Biochemist: The target is a DUF995 domain-containing protein: MRNILLIAALASLAACSAAKPTEAPTEKPKTPDEAMAGTYEYSGPDGKKMMSVLDINHTYTDTTSGVVSETGTWALTDGKVCFTSSAAGASAQCYTMSGSQKDGNLTATPDKGDPLKLDKVS

The starting nanobody, numbered sequentially along its chain, is: QVQLQESGGGLVQPGGSLRLSCAASGRTGGIRLMSWFRQAPGKEREFVAVAFWTRNATFYADSVQGRFTVSRDDAKNTVYLQMNSLKPEDTAVYYCAITLIDAGLTASTYWGQGTQVTVSS

The predicted pose of the binder on its target:
Amino acid sequence: MRNILLIAALASLAACSAAKPTEAPTEKPKTPDEAMAGTYEYSGPDGKKMMSVLDINHTYTDTTSGVVSETGTWALTDGKVCFTSSAAGASAQCYTMSGSQKDGNLTATPDKGDPLKLDKVS
Amino acid sequence: QVQLQESGGGLVQPGGSLRLSCAASGRTGGIRLMSWFRQAPGKEREFVAVAFWTRNATFYADSVQGRFTVSRDDAKNTVYLQMNSLKPEDTAVYYCAITLIDAGLTASTYWGQGTQVTVSS
Repeated sequence: MRNILLIAALASLAACSAAKPTEAPTEKPKTPDEAMAGTYEYSGPDGKKMMSVLDINHTYTDTTSGVVSETGTWALTDGKVCFTSSAAGASAQCYTMSGSQKDGNLTATPDKGDPLKLDKVS
Repeated sequence: QVQLQESGGGLVQPGGSLRLSCAASGRTGGIRLMSWFRQAPGKEREFVAVAFWTRNATFYADSVQGRFTVSRDDAKNTVYLQMNSLKPEDTAVYYCAITLIDAGLTASTYWGQGTQVTVSS
């Protein structure tokens, strides 16, 4: 239906950071919601610039070429991020996140359809 | 119920700089983003830059990346567009737009009247 974008980088949890116990970390680990919230950019099917801003309060704003094209709410559910548009009658659209921005392969894959390559820009 | 006033346009030589301002007044609760667009004669309006309120994120069209910088003053509900290294192809009427999103997540976008920027060699 709509290309609602999403992302995440989840899984923050690098539990393996305990492998260096002599360091005192100065930064708290992010919760999954904190890791997911952010600003994401991708190209639409006709080359138009698309952005999704996911706020920590579980709202999102999508823009197409700088104009708001959709708003709604998002939620994390077992490795998926699901978006429900504020449009009447909308149903949730869910994506499986893979990769990471650091590795240059951050990807959102809908249950049906092709993966979307994403840039998390903040 | 929102009024936008652009200012700062004018005539400048290639390589020069201008700073545009867009001040929002009226019922401005719920601001989510303010954007700059431009329209050259005979062309469709195109995106230039956006500043998001909730995440302090900014974003630019590829044609202006590295030359233009958007910033904001939350206390004045004002957005600025600093335009450096101007080129003749930047000649256009520049519009600001503001989008408010209410508690029901309904977006309302308001447009300014525009300010002319002319880059002439």

How does it sit?

Structural biologist: All structures here, and all gains, losses and ties, are computational estimates rather than measurements. The nanobody lies across the target's strands and adjoining loops. CDR1's Arg32 forms a salt bridge with target Asp55, CDR2's Phe52 covers target Met51, Val53 and Thr63, and CDR3's Leu105 rests on target Thr59 and Gly72. Framework Phe37 and Phe47 meet target residues 65–67, while framework Asp62 pairs with target Lys49.

Biochemist: How does Arg32→Gln + Ile101→His compare with the starting design? Besides its salt bridge, Arg32 hydrogen-bonds to target Thr61, which CDR3's Ile101 also touches.

Structural biologist: It falls far short in predicted affinity. No reliable binding arrangement emerges. Losing the charge pair may contribute, but the mutations cannot be separated.

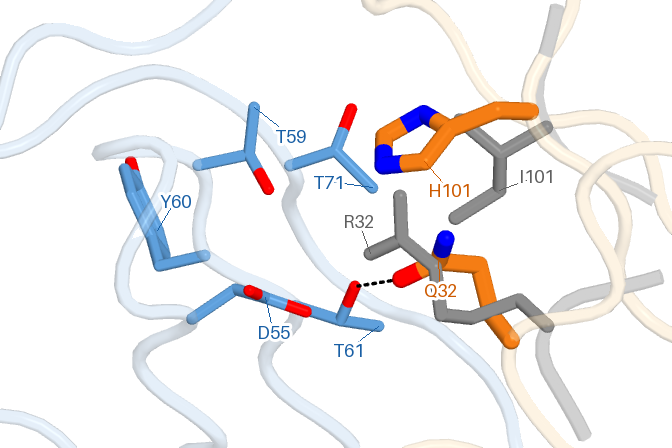
Arg32→Gln + Ile101→His near target Asp55 and Thr61, with old side chains gray, new ones orange and target residues blue. Here and below, any dashes link polar atoms that lie close in one sampled model; the text counts only contacts that most of the models share.

Biochemist: Where does Arg55→Leu + Gly104→Leu stand? CDR2's Arg55 lies against target Gly38 and Val53; CDR3's Gly104 grazes target Ser86.

Structural biologist: Level with the incumbent, as modelled, so the start stays. Both leucines reproduce the old contacts, although Arg32 loses its salt bridge.

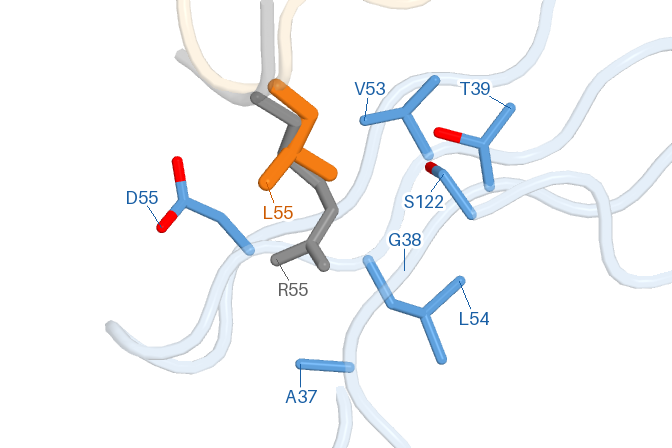
Arg55→Leu beside target Gly38 and Val53.

Biochemist: What does Gly104→Leu + Thr106→Arg do? Gly104 brushes target Ser86, and nearby Thr106 has no lasting target contact.

Structural biologist: It strengthens predicted binding, and both mutations carry forward. Leu104 still only brushes Ser86, Arg106 finds no steady partner, and Phe52 leaves target Met51. The contacts don't explain the gain.

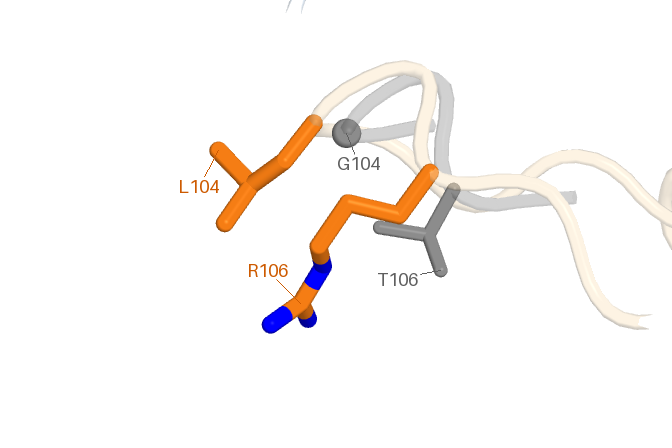
Gly104→Leu + Thr106→Arg, with no target residue close enough to draw.

Biochemist: Would ordering Val50→Thr + Ala107→Pro give me a better binder? CDR2's Val50 has no stable contact, and CDR3's Ala107 skims target Val68.

Structural biologist: Yes, a better predicted binder, and the new incumbent. Thr50 just reaches target Gly66, while Pro107 settles against target Val68 and Thr71. Proline may add nonpolar contact and stiffen the loop, though either mutation could be responsible.

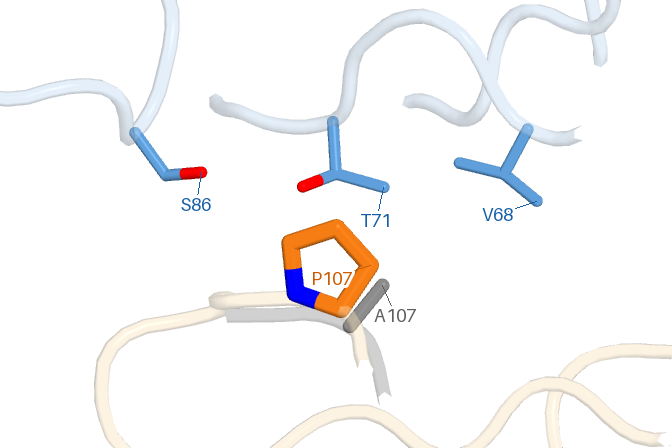
Ala107→Pro beside target Val68 and Thr71.

Biochemist: How does Arg55→Thr compare? The arginine now lies along target Ala37, Gly38 and Val53.

Structural biologist: It outperforms the incumbent in the predictions and replaces it. Thr55 nestles against target Asp55, although Arg32, Phe47 and Thr54 each lose some packing. A compact polar side chain perhaps fits here more economically than a long, flexible one.

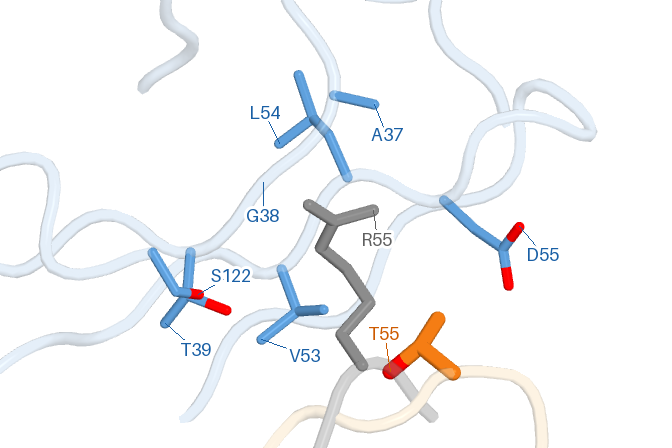
Arg55→Thr among target Gly38, Val53 and Asp55.

Biochemist: Where does Thr55→Asn + Thr99→Ile stand? Thr55 meets target Asp55, and CDR3's Thr99 meets target Val68.

Structural biologist: Far behind, by computation. Asn55 only grazes target Thr39, Val53 and Asp55, while Ile99 keeps the Val68 contact. The looser fit at binder position 55 is a possible cause, but isoleucine isn't cleared.

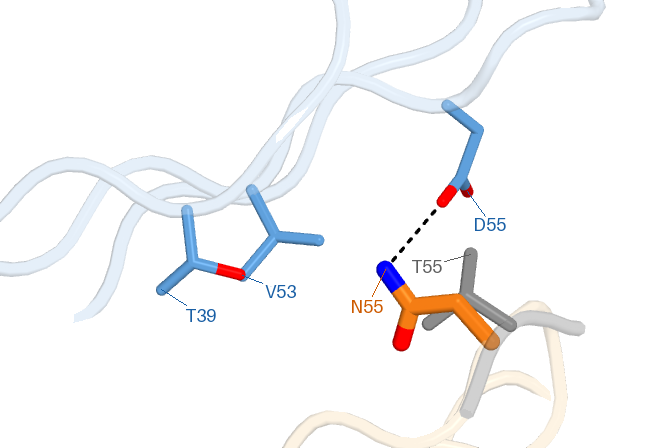
Thr55→Asn near target Thr39, Val53 and Asp55.

Biochemist: What does Asn56→Asp + Leu104→Ala do? CDR2's Asn56 has no steady partner, and Leu104 skims target Ser86.

Structural biologist: Nothing notable; predicted binding holds steady and the incumbent stays. Asp56 remains unengaged, Ala104 skims the same serine, and Phe47 regains target Ser65. Both mutated positions appear peripheral.

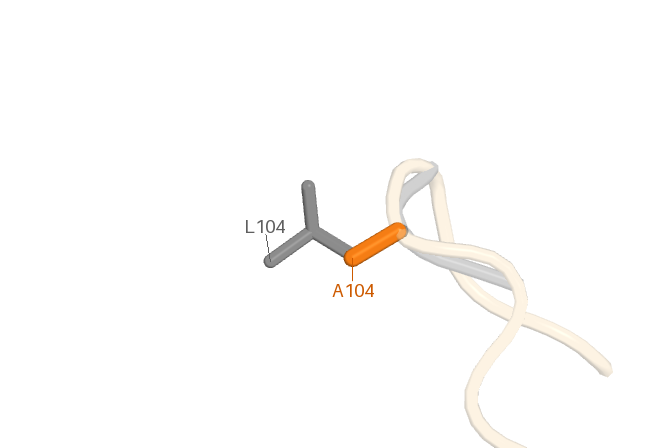
Leu104→Ala, with no target residue within drawing range.

Biochemist: Would Leu105→Gly give me a better binder? The leucine covers target Thr59 and Gly72, and its backbone hydrogen-bonds to target Thr71 and Ser86.

Structural biologist: No, a worse one is predicted. The backbone bonds survive, but the packing disappears, suggesting that the side chain matters too. Glycine may also loosen the loop.

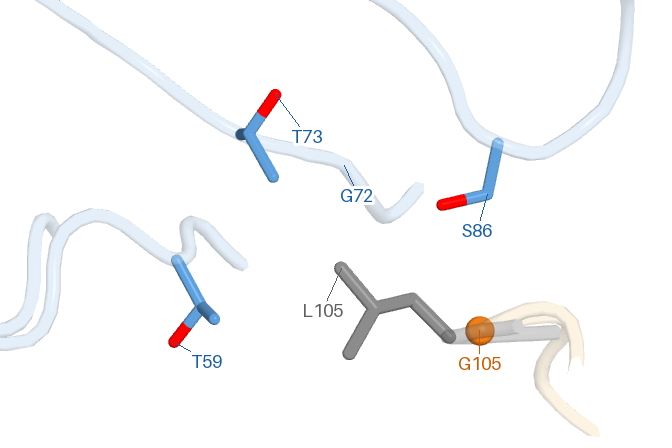
Leu105→Gly by target Thr59, Gly72 and Ser86.

Biochemist: How does Thr54→Asn + Ile101→Val compare? CDR2's Thr54 now only brushes target Asp55, and Ile101 no longer has a steady contact.

Structural biologist: Its predicted affinity beats the incumbent's, so both mutations are kept. Asn54 hydrogen-bonds to target Asp55, Val101 grazes target Thr71, and Phe47 recovers target Ser65. An amide donating to a carboxylate plausibly helps, though that mutation isn't tested alone.

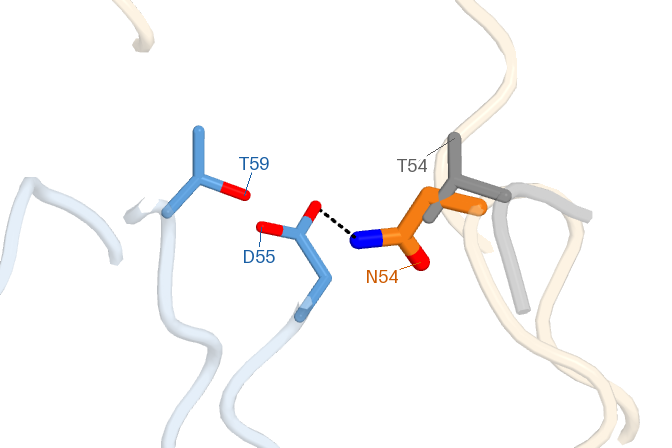
Thr54→Asn beside target Asp55 and Thr59.

Biochemist: Where does Ser35→Gln + Asn54→Tyr stand? CDR1's Ser35 lightly touches target Gly66, and Asn54 holds that new hydrogen bond.

Structural biologist: Far behind in the predictions. Gln35 bonds to the backbone of target Gly66, but Tyr54 has no stable contact and Thr55 loses target Asp55. The bulky ring may disrupt this polar spot, though glutamine could share the blame.

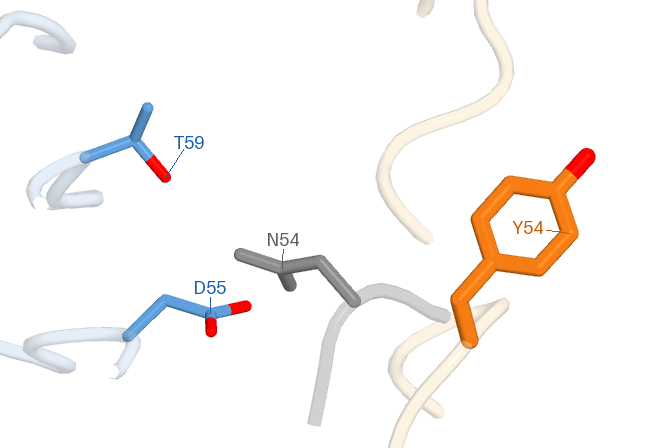
Asn54→Tyr near target Asp55 and Thr59.

Biochemist: What does Leu105→Gln + Arg106→Ser do? Leu105 has its packing and backbone bonds, while Arg106 now brushes target Thr71 and Ser86.

Structural biologist: It weakens predicted binding. Both replacements keep the same partners, so contacts alone don't explain it. Leucine's nonpolar surface or arginine's charge might be missed.

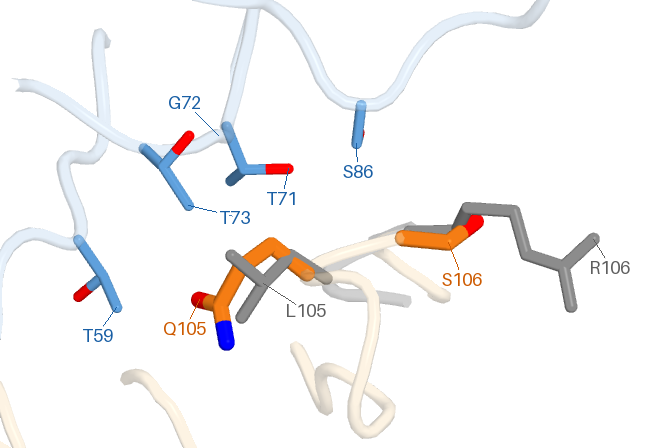
Leu105→Gln + Arg106→Ser near target Thr59, Thr71, Gly72 and Ser86.

Biochemist: Would Arg106→Phe alone, changing that light contact with target Thr71 and Ser86, give a better binder?

Structural biologist: No, it is expected to be worse. Phe106 presses against target Ser86 and Ala87, while Phe47 loses target Ser65. Extra packing apparently cannot replace whatever arginine supplies.

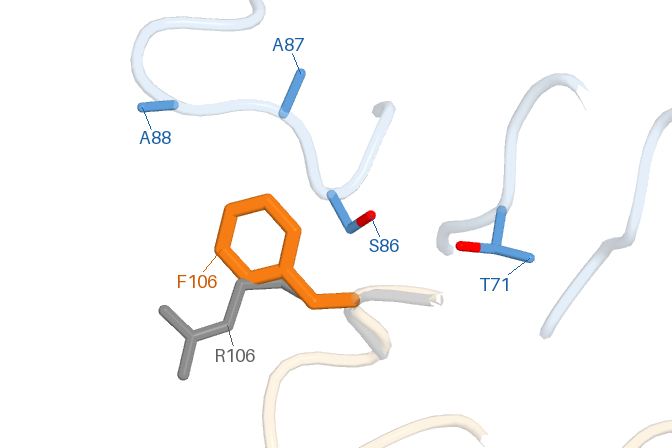
Arg106→Phe beside target Thr71, Ser86 and Ala87.

Biochemist: How does Arg32→His compare? The arginine now hydrogen-bonds to target Thr59 and Thr61.

Structural biologist: It falls short in modelled affinity. His32 bonds only to Thr61. Binder Phe59 gains target Thr39 and Val53, but Asn54 loses its hydrogen bond and Phe47 its Ser65 contact. Arginine's reach and multiple donors probably let it span both threonines.

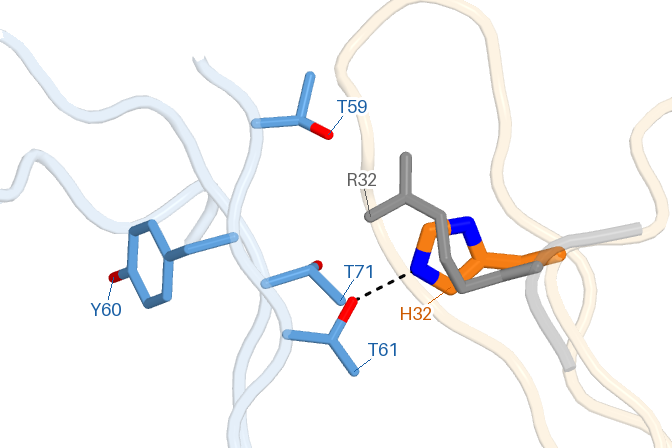
Arg32→His near target Thr59 and Thr61.

Biochemist: Where does Thr55→Pro + Arg106→Tyr stand? Thr55 rests on target Asp55, and Arg106 skims target Thr71 and Ser86.

Structural biologist: Far behind, as computed. Pro55 contacts target Gly38, Val53 and Asp55, and Tyr106 meets target Ser86. Binder Phe59 adds packing and binder Tyr60 makes a backbone bond to target Lys49, yet Asn54's hydrogen bond disappears. Proline may distort CDR2, and tyrosine may share phenylalanine's drawback at 106.

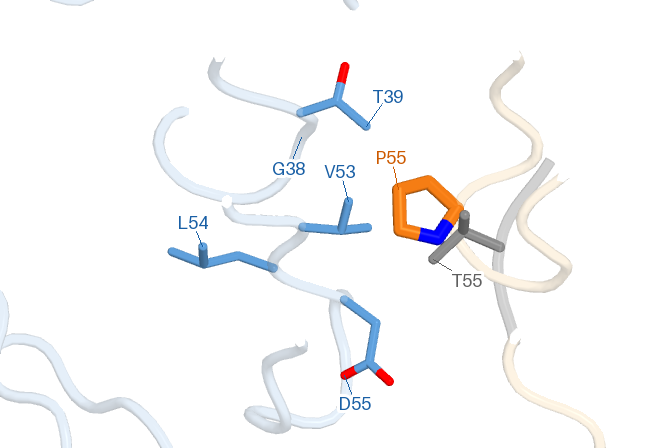
Thr55→Pro among target Gly38, Val53 and Asp55.

Biochemist: What does Phe52→Gln + Asn54→His do? Phe52 now covers target Val53 and Thr61, and Asn54 bonds to target Asp55.

Structural biologist: It greatly weakens predicted binding. Gln52 retains only Val53, His54 touches the aspartate without a hydrogen bond, and Thr55 loses that same partner. Reduced aromatic cover and the missing bond could both contribute.

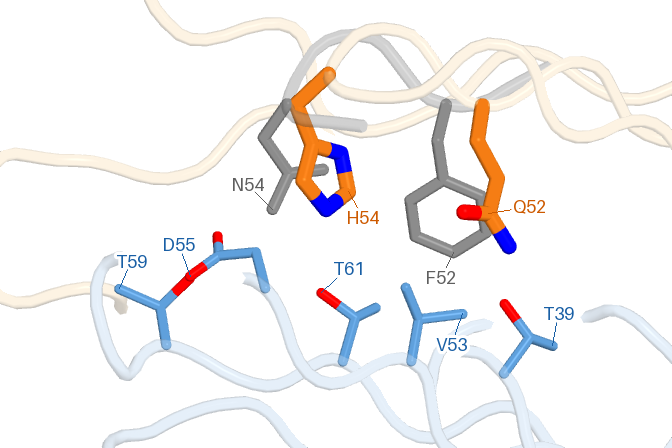
Phe52→Gln + Asn54→His near target Val53, Asp55 and Thr61.

Biochemist: Would Thr55→Ala, at the threonine resting on target Asp55, give a better binder?

Structural biologist: No, the prediction is a worse one. Ala55 merely grazes target Val53, and Phe47 loses target Ser65. Alanine seems too small to maintain threonine's fit.

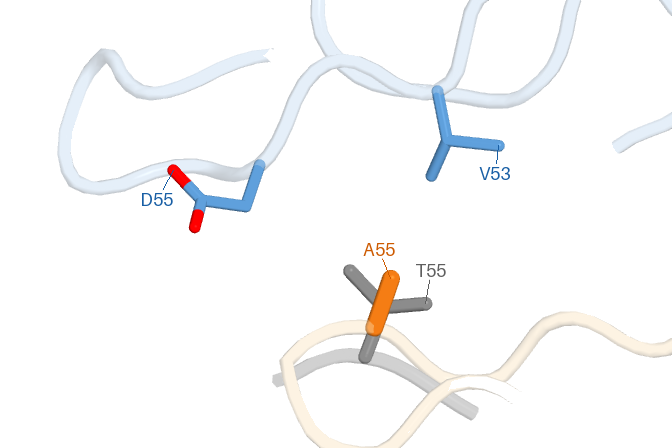
Thr55→Ala near target Val53 and Asp55.

Biochemist: Which candidate is best overall?

Structural biologist: The one carrying Val50→Thr + Thr54→Asn + Arg55→Thr + Ile101→Val + Gly104→Leu + Thr106→Arg + Ala107→Pro. It is predicted to bind far better than the start, with a confidently modelled interface.

Its sequence is: QVQLQESGGGLVQPGGSLRLSCAASGRTGGIRLMSWFRQAPGKEREFVATAFWNTNATFYADSVQGRFTVSRDDAKNTVYLQMNSLKPEDTAVYYCAITLVDALLRPSTYWGQGTQVTVSS

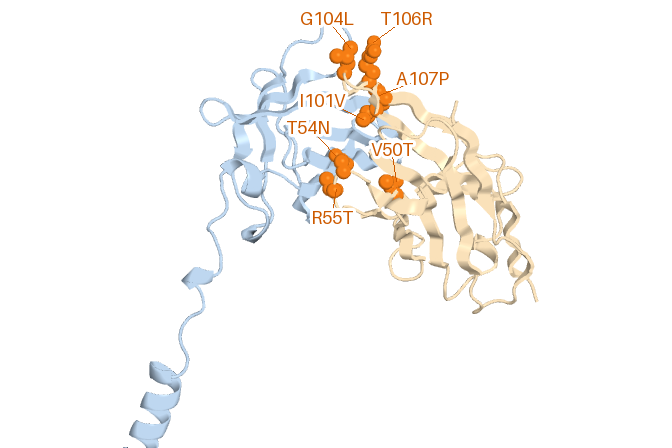
The final complex, target pale blue and binder pale orange, with side chains that differ from the start as orange spheres.

Biochemist: What does this target want from a binder?

Structural biologist: The predictions favor Arg32's long hydrogen-bonding side chain across target Thr59 and Thr61, compact polar Asn54 and Thr55 at target Asp55, and nonpolar Leu105 over target Thr59 and Gly72. The preferred design also sets Phe52 on target Val53 and Thr61, and Pro107 on target Val68 and Thr71, though neither is tested alone. Its framework phenylalanines and Asp62's salt bridge persist, unvaried.

On the binder, positions 56 and 104 look tolerant, whereas Arg106 is favored despite little contact. The predictions argue against shortening Arg32, stripping the side chain at 55 or 105, or placing an aromatic ring at 106 and, less certainly, at 54. Added contacts alone are no guarantee of better predicted binding.